# A minibinder for a phage head-to-tail connector protein

Target, a head-to-tail connector protein from Caudoviricetes: MIDFSGAGELVQPDALPSDLSSHTGTLAAVCDDIRRYCGWHIAPVIEDAVVTLDHLGDRVLTLPTLHVVDVTSIVDADGNAIEGWTWSDDGLLHRERGWPRGYRSVRVTFSHGLAATPRGLVDVALDMVRDRVNAAANADELQVTSASLDGATVGFGAPSDLIGVRRDLGRAYGHVLNRFQR

Starting binder, 71 residues: MSMKEKRKEGEKLIKKFVKGEADEDEVLAAYDELMKEPPEEFFDEISELLNSSEIPEEKLIRLRILLRKRL

The site centres on the target's C-terminal residues H175, N178, R179, Q181 and R182, together with its Y37, L66, D90 and L92. The binder meets it with helices 3 and 4. All structures and effects on binding here are computed predictions, not measurements.

Each design is made from the baseline, the best design up to that point, and compared with it. Residues belong to the binder unless marked as the target's.

## Helices 3 and 4 along the target's C-terminus

Q: S47 in helix 3 rests against target N178, while I14 in helix 1 has no lasting contact with the target. What do I14T and S47N do together?

A: Predicted binding is much weaker, and the binder can no longer be placed reliably. Asparagine may crowd target N178, or threonine may weaken the binder's own packing; this design cannot separate the two.

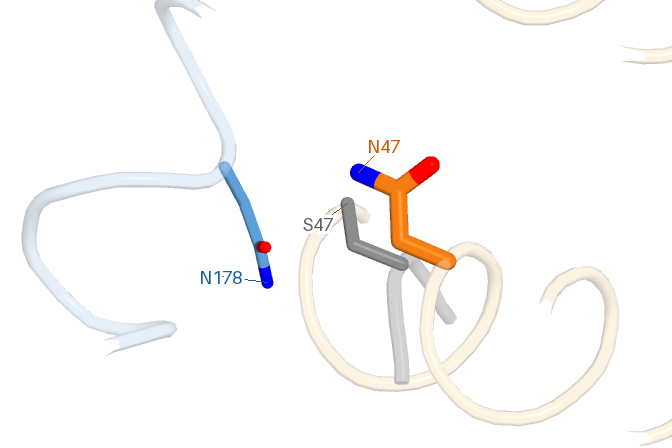
S47N beside target N178, with the old side chain gray, the new one orange and the target's residues blue. Here and below, any dashes link polar atoms that lie close in one sampled model; the discussion ignores those that don't recur across predictions.

Q: R68 in helix 4 hydrogen-bonds to the backbone of target R179 and Q181. How does R68A fare?

A: It scores far below the baseline, with no dependable bound arrangement. Alanine has neither arginine's reach nor its side-chain hydrogen-bond donors, so the change probably removes an anchor.

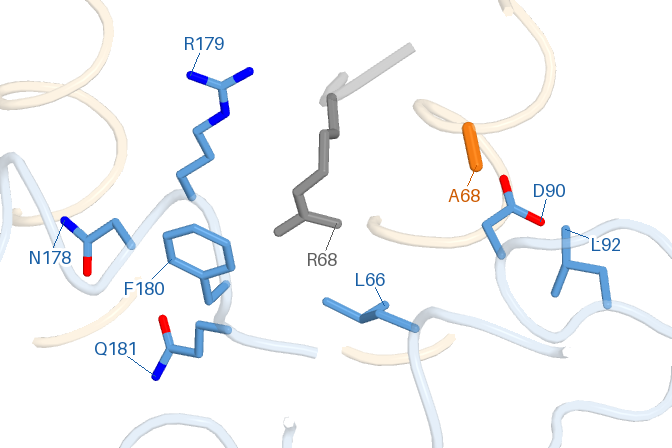
R68A laid onto the baseline pose, near target L66, R179 and Q181.

Q: D44 in helix 3 lies against target H175. What follows from D44Q?

A: Computed binding goes up, and D44Q joins the baseline. Q44 hydrogen-bonds to target N178. Glutamine is one carbon longer than aspartate and can both donate and accept hydrogen bonds, which likely lets it pair with the target's amide.

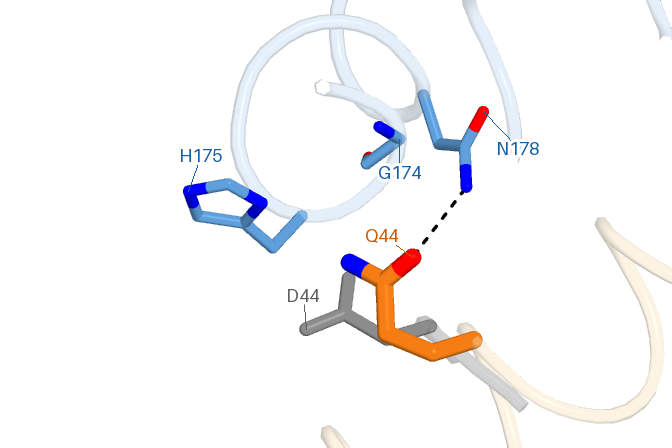
D44Q with target G174, H175 and N178.

Q: F43 in helix 3 presses against target N178 and R179, and L60 in helix 4 grazes target R166. What happens with F43Q and L60D?

A: The design is predicted to bind far more weakly, and its position on the target is uncertain. Both changes replace hydrophobic side chains with polar ones. Lost aromatic packing, a charge that unsettles the binder's fold, or both could be responsible.

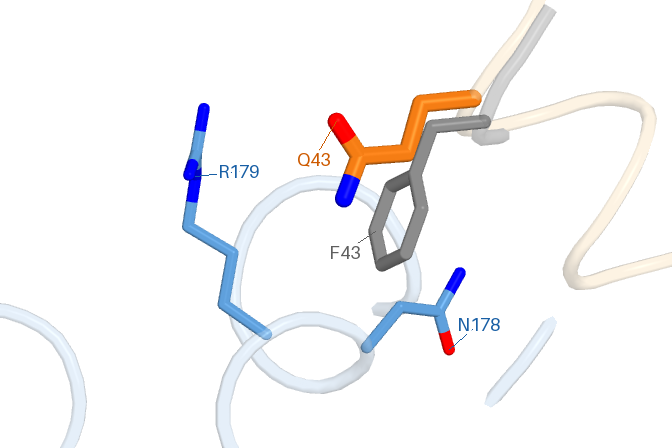
F43Q laid onto the baseline pose, with target N178 and R179.

Q: E40 in helix 3 forms a salt bridge with target R179. R68 touches target L66 in this baseline, besides making its backbone hydrogen bonds. How do E40D and R68D fare?

A: Computed binding goes down sharply, leaving no trustworthy contacts to inspect. Aspartate at 68 cannot donate hydrogen bonds to backbone carbonyls. Given R68A, that alone might explain the loss, though the shorter acid at 40 may contribute.

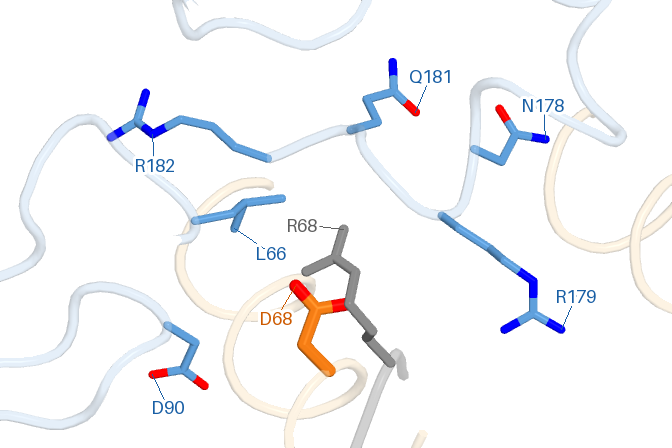
R68D laid onto the baseline pose, near target L66, D90, R179 and Q181.

## The polar contacts of helix 3

Q: What is the effect of E40G alone, at the position that pairs with target R179?

A: It is expected to hurt a great deal, and no clear binding mode emerges. Glycine cannot form the salt bridge, and its flexibility may also loosen the start of helix 3.

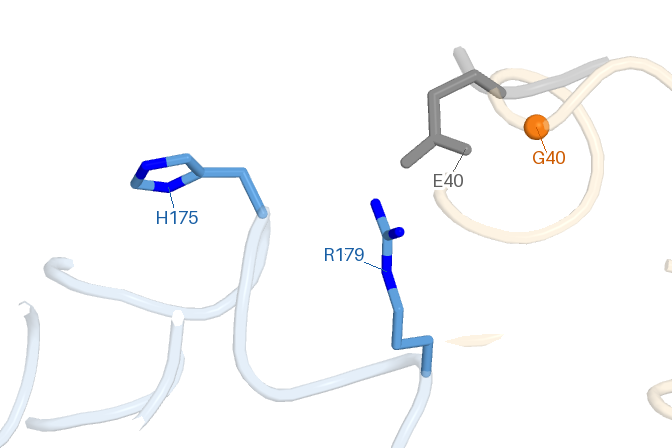
E40G with target H175 and R179.

Q: Q44 hydrogen-bonds to target N178. How does Q44H compare?

A: It scores far below the baseline, and the placement becomes unreliable. Histidine can form hydrogen bonds too, but its rigid ring probably cannot present them where glutamine's flexible arm does.

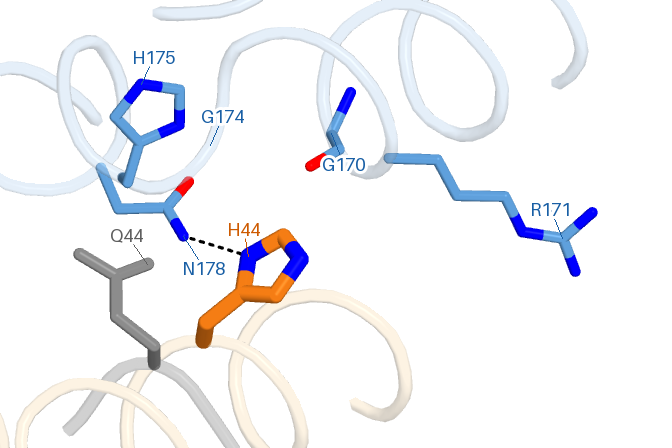
Q44H near target G174, H175 and N178.

Q: Further along helix 3, N51 hydrogen-bonds to target Y37 and Q181 and touches target R166. What does N51H do?

A: Predicted binding is much weaker, with no well-defined complex. The compact amide links two parts of the target that are distant in sequence, and a bulkier ring likely cannot satisfy both.

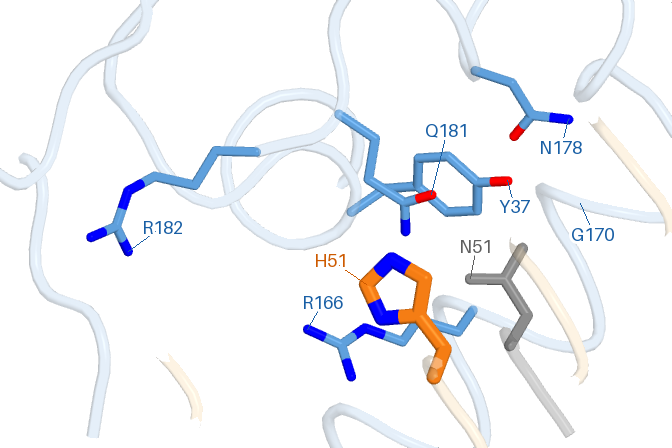
N51H laid onto the baseline pose, near target Y37, R166 and Q181.

## Helix 4 and the binder's tail

Q: In helix 4, I61 sits against target R182, and K69 only brushes target D90 in this baseline. What comes of I61Q with K69M?

A: Computed binding goes down steeply, and the new contacts cannot be read with confidence. Glutamine may pack less well along the target arginine's hydrocarbon stem, while methionine removes a positive charge near target D90. Either could matter.

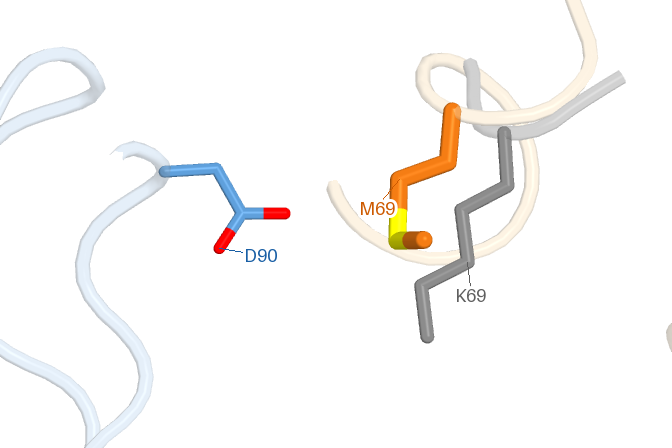
K69M laid onto the baseline pose, with target D90.

Q: L71, the binder's last residue, leans on target R179. How does L71I fare?

A: This design is predicted to bind far more weakly and has no reliable docking position. Isoleucine branches closer to the backbone and may fit differently, but the contacts do not explain so large an effect.

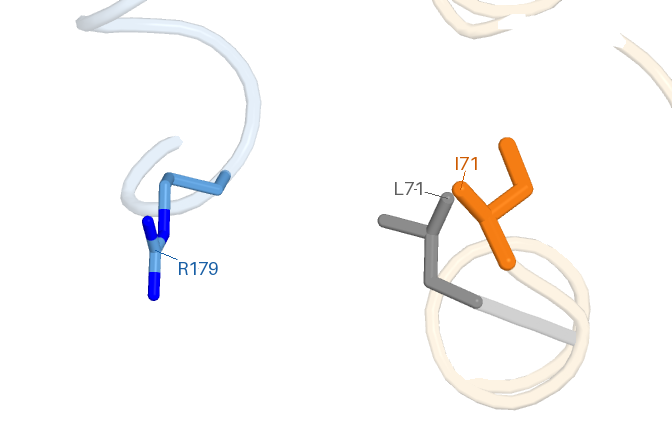
L71I beside target R179.

Q: E57 in helix 4 makes a salt bridge with target R166, and I61 contacts target R182. What do E57W and I61D do?

A: Together they are expected to hurt badly, and the bound arrangement is left in doubt. Tryptophan trades a charge pair for bulk, and aspartate removes a hydrophobic surface. Both designs with a polar residue at 61 lose ground, but neither tests that position alone.

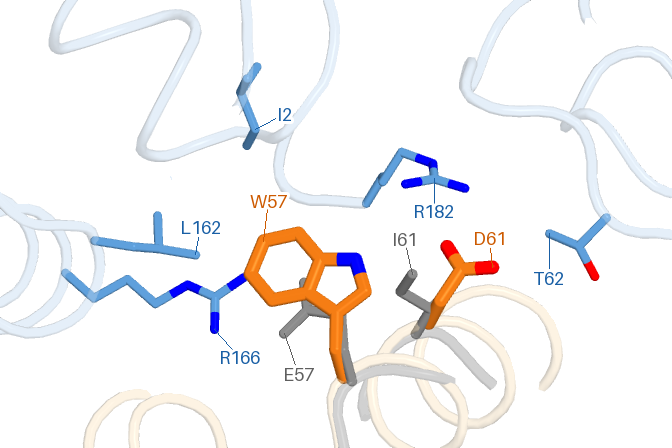
E57W and I61D laid onto the baseline pose, near target R166 and R182.

## Helix 3 opposite target N178 and R179

Q: E40 pairs with the charge of target R179. What happens with E40L?

A: Predicted binding is far weaker, and the binder lacks a settled placement. Leucine suits a helix well, yet it suffers as glycine does. This suggests that the negative charge matters, beyond any effect on helix stability.

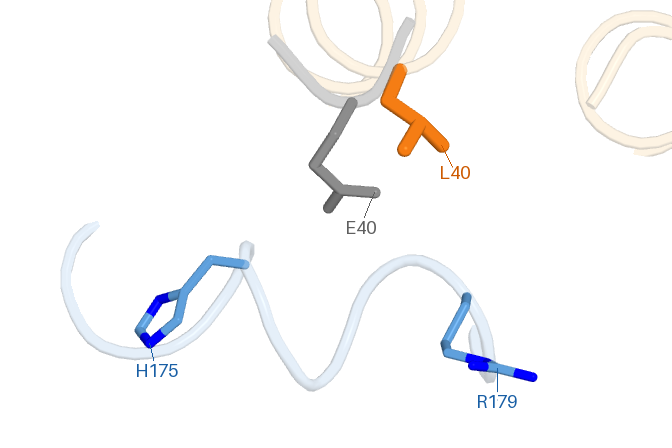
E40L with target H175 and R179.

Q: S47 lies against target N178. How does S47L compare?

A: It scores far below the baseline, with no credible binding geometry. Leucine, like the asparagine tried earlier alongside I14T, is larger than serine. The likely reading is that helix 3 passes too close to the target here for extra bulk.

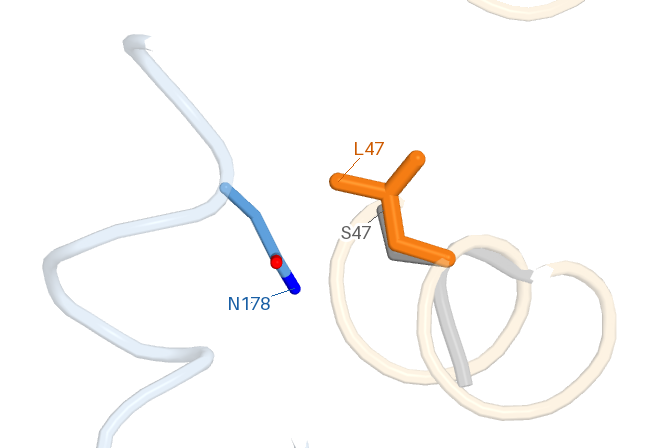
S47L beside target N178.

## Positions outside the contact face

Q: Neither P38, in the loop before helix 3, nor R70, at the end of helix 4, touches the target consistently. What do P38N and R70A do?

A: The design is predicted to bind more tightly, and both changes are carried forward. Neither new residue makes a lasting target contact, and L71 loses its packing against target R179. The contacts do not explain the gain, and neither change can be credited alone.

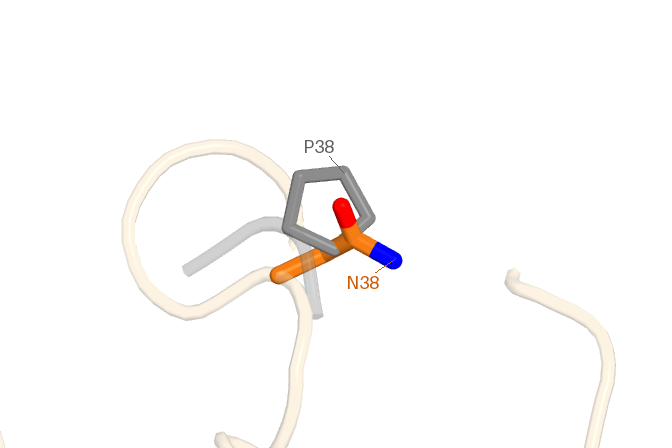
P38N, with no target residue close enough to be drawn.

Q: D32 in helix 2 also lacks a persistent contact with the target. What is the effect of D32K?

A: Predicted binding is stronger, so D32K enters the baseline. K32 still makes no regular target contact, but Q44 now also rests against target H175. A positive charge in the acid-rich helix 2 might steady the binder or shift it subtly, though that link is only an inference.

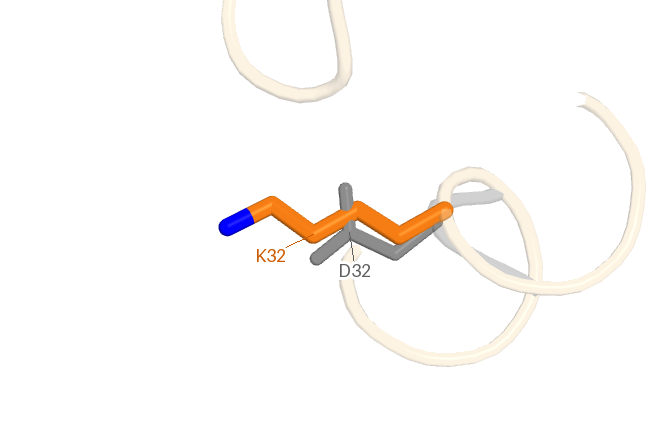
D32K, with the old binder laid onto the new pose and no target residue close enough to be drawn.

## Contacts with target H175, N178 and Q181

Q: Q44 now lies against target H175 and hydrogen-bonds both to that residue's backbone and to target N178. How does Q44N fare?

A: Computed binding goes down, and glutamine stays. N44 keeps the packing against target H175 but makes neither hydrogen bond. The amide is the same and the chain one carbon shorter, which points to reach as the difference.

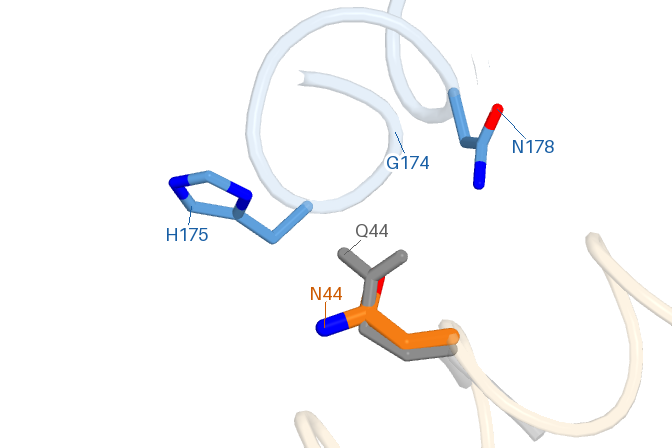
Q44N with target G174, H175 and N178.

Q: In this baseline, R68 touches target L66 and hydrogen-bonds to the backbone of target Q181. What does R68F do?

A: It scores far below the baseline. F68 loses both contacts and only skims target R179. Taken with the alanine and aspartate designs, this suggests that the position needs arginine's long, hydrogen-bond-donating side chain, for which bulk is no substitute.

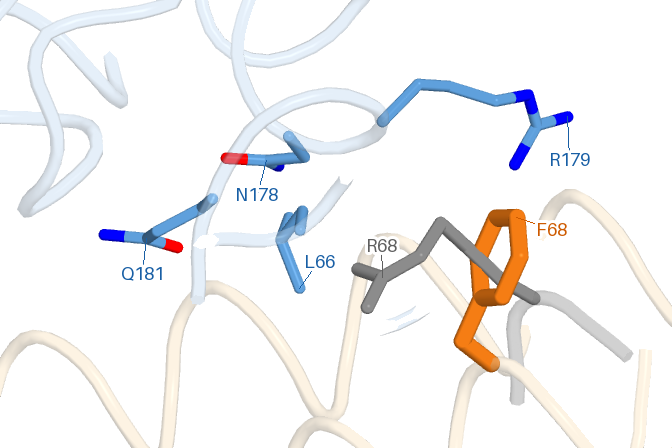
R68F with target L66, N178, R179 and Q181.

## The interface as a whole

The best design carries D32K, P38N, D44Q and R70A. It scores far above the starting binder, and its interface is predicted with confidence.

Its sequence: MSMKEKRKEGEKLIKKFVKGEADEDEVLAAYKELMKENPEEFFQEISELLNSSEIPEEKLIRLRILLRKAL

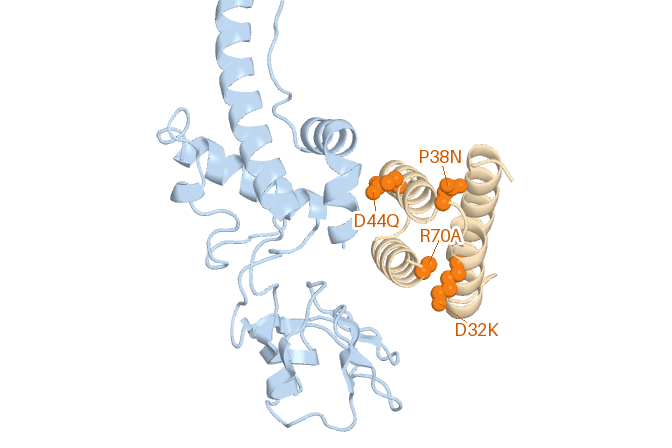
The final complex, with the target pale blue, the binder pale orange and the side chains that differ from the start as orange spheres.

The predictions favor a binder that meets the target's C-terminal stretch with polar side chains of well-matched length. On helix 3, that means glutamate at 40 for target R179, glutamine at 44 for target H175 and N178, a small serine at 47, and asparagine at 51 between target Y37 and Q181. On helix 4, they favor arginine at 68, reaching the target's backbone.

Hydrophobic F43 and I61, against target N178, R179 and R182, also look worth keeping, as does K69, which forms a salt bridge with target D90 in the final design. The evidence for these comes only from paired changes. R62 and I65 lie against target L92, and R64 bonds to the backbone of target R182, but these positions are untested.

The predictions disfavor removing the charge at 40, shortening 44, putting histidine at 44 or 51, enlarging 47 or replacing R68, and even L71I is costly. They favor keeping these side chains while leaving room for changes outside the contact face, which can raise computed binding without touching the target.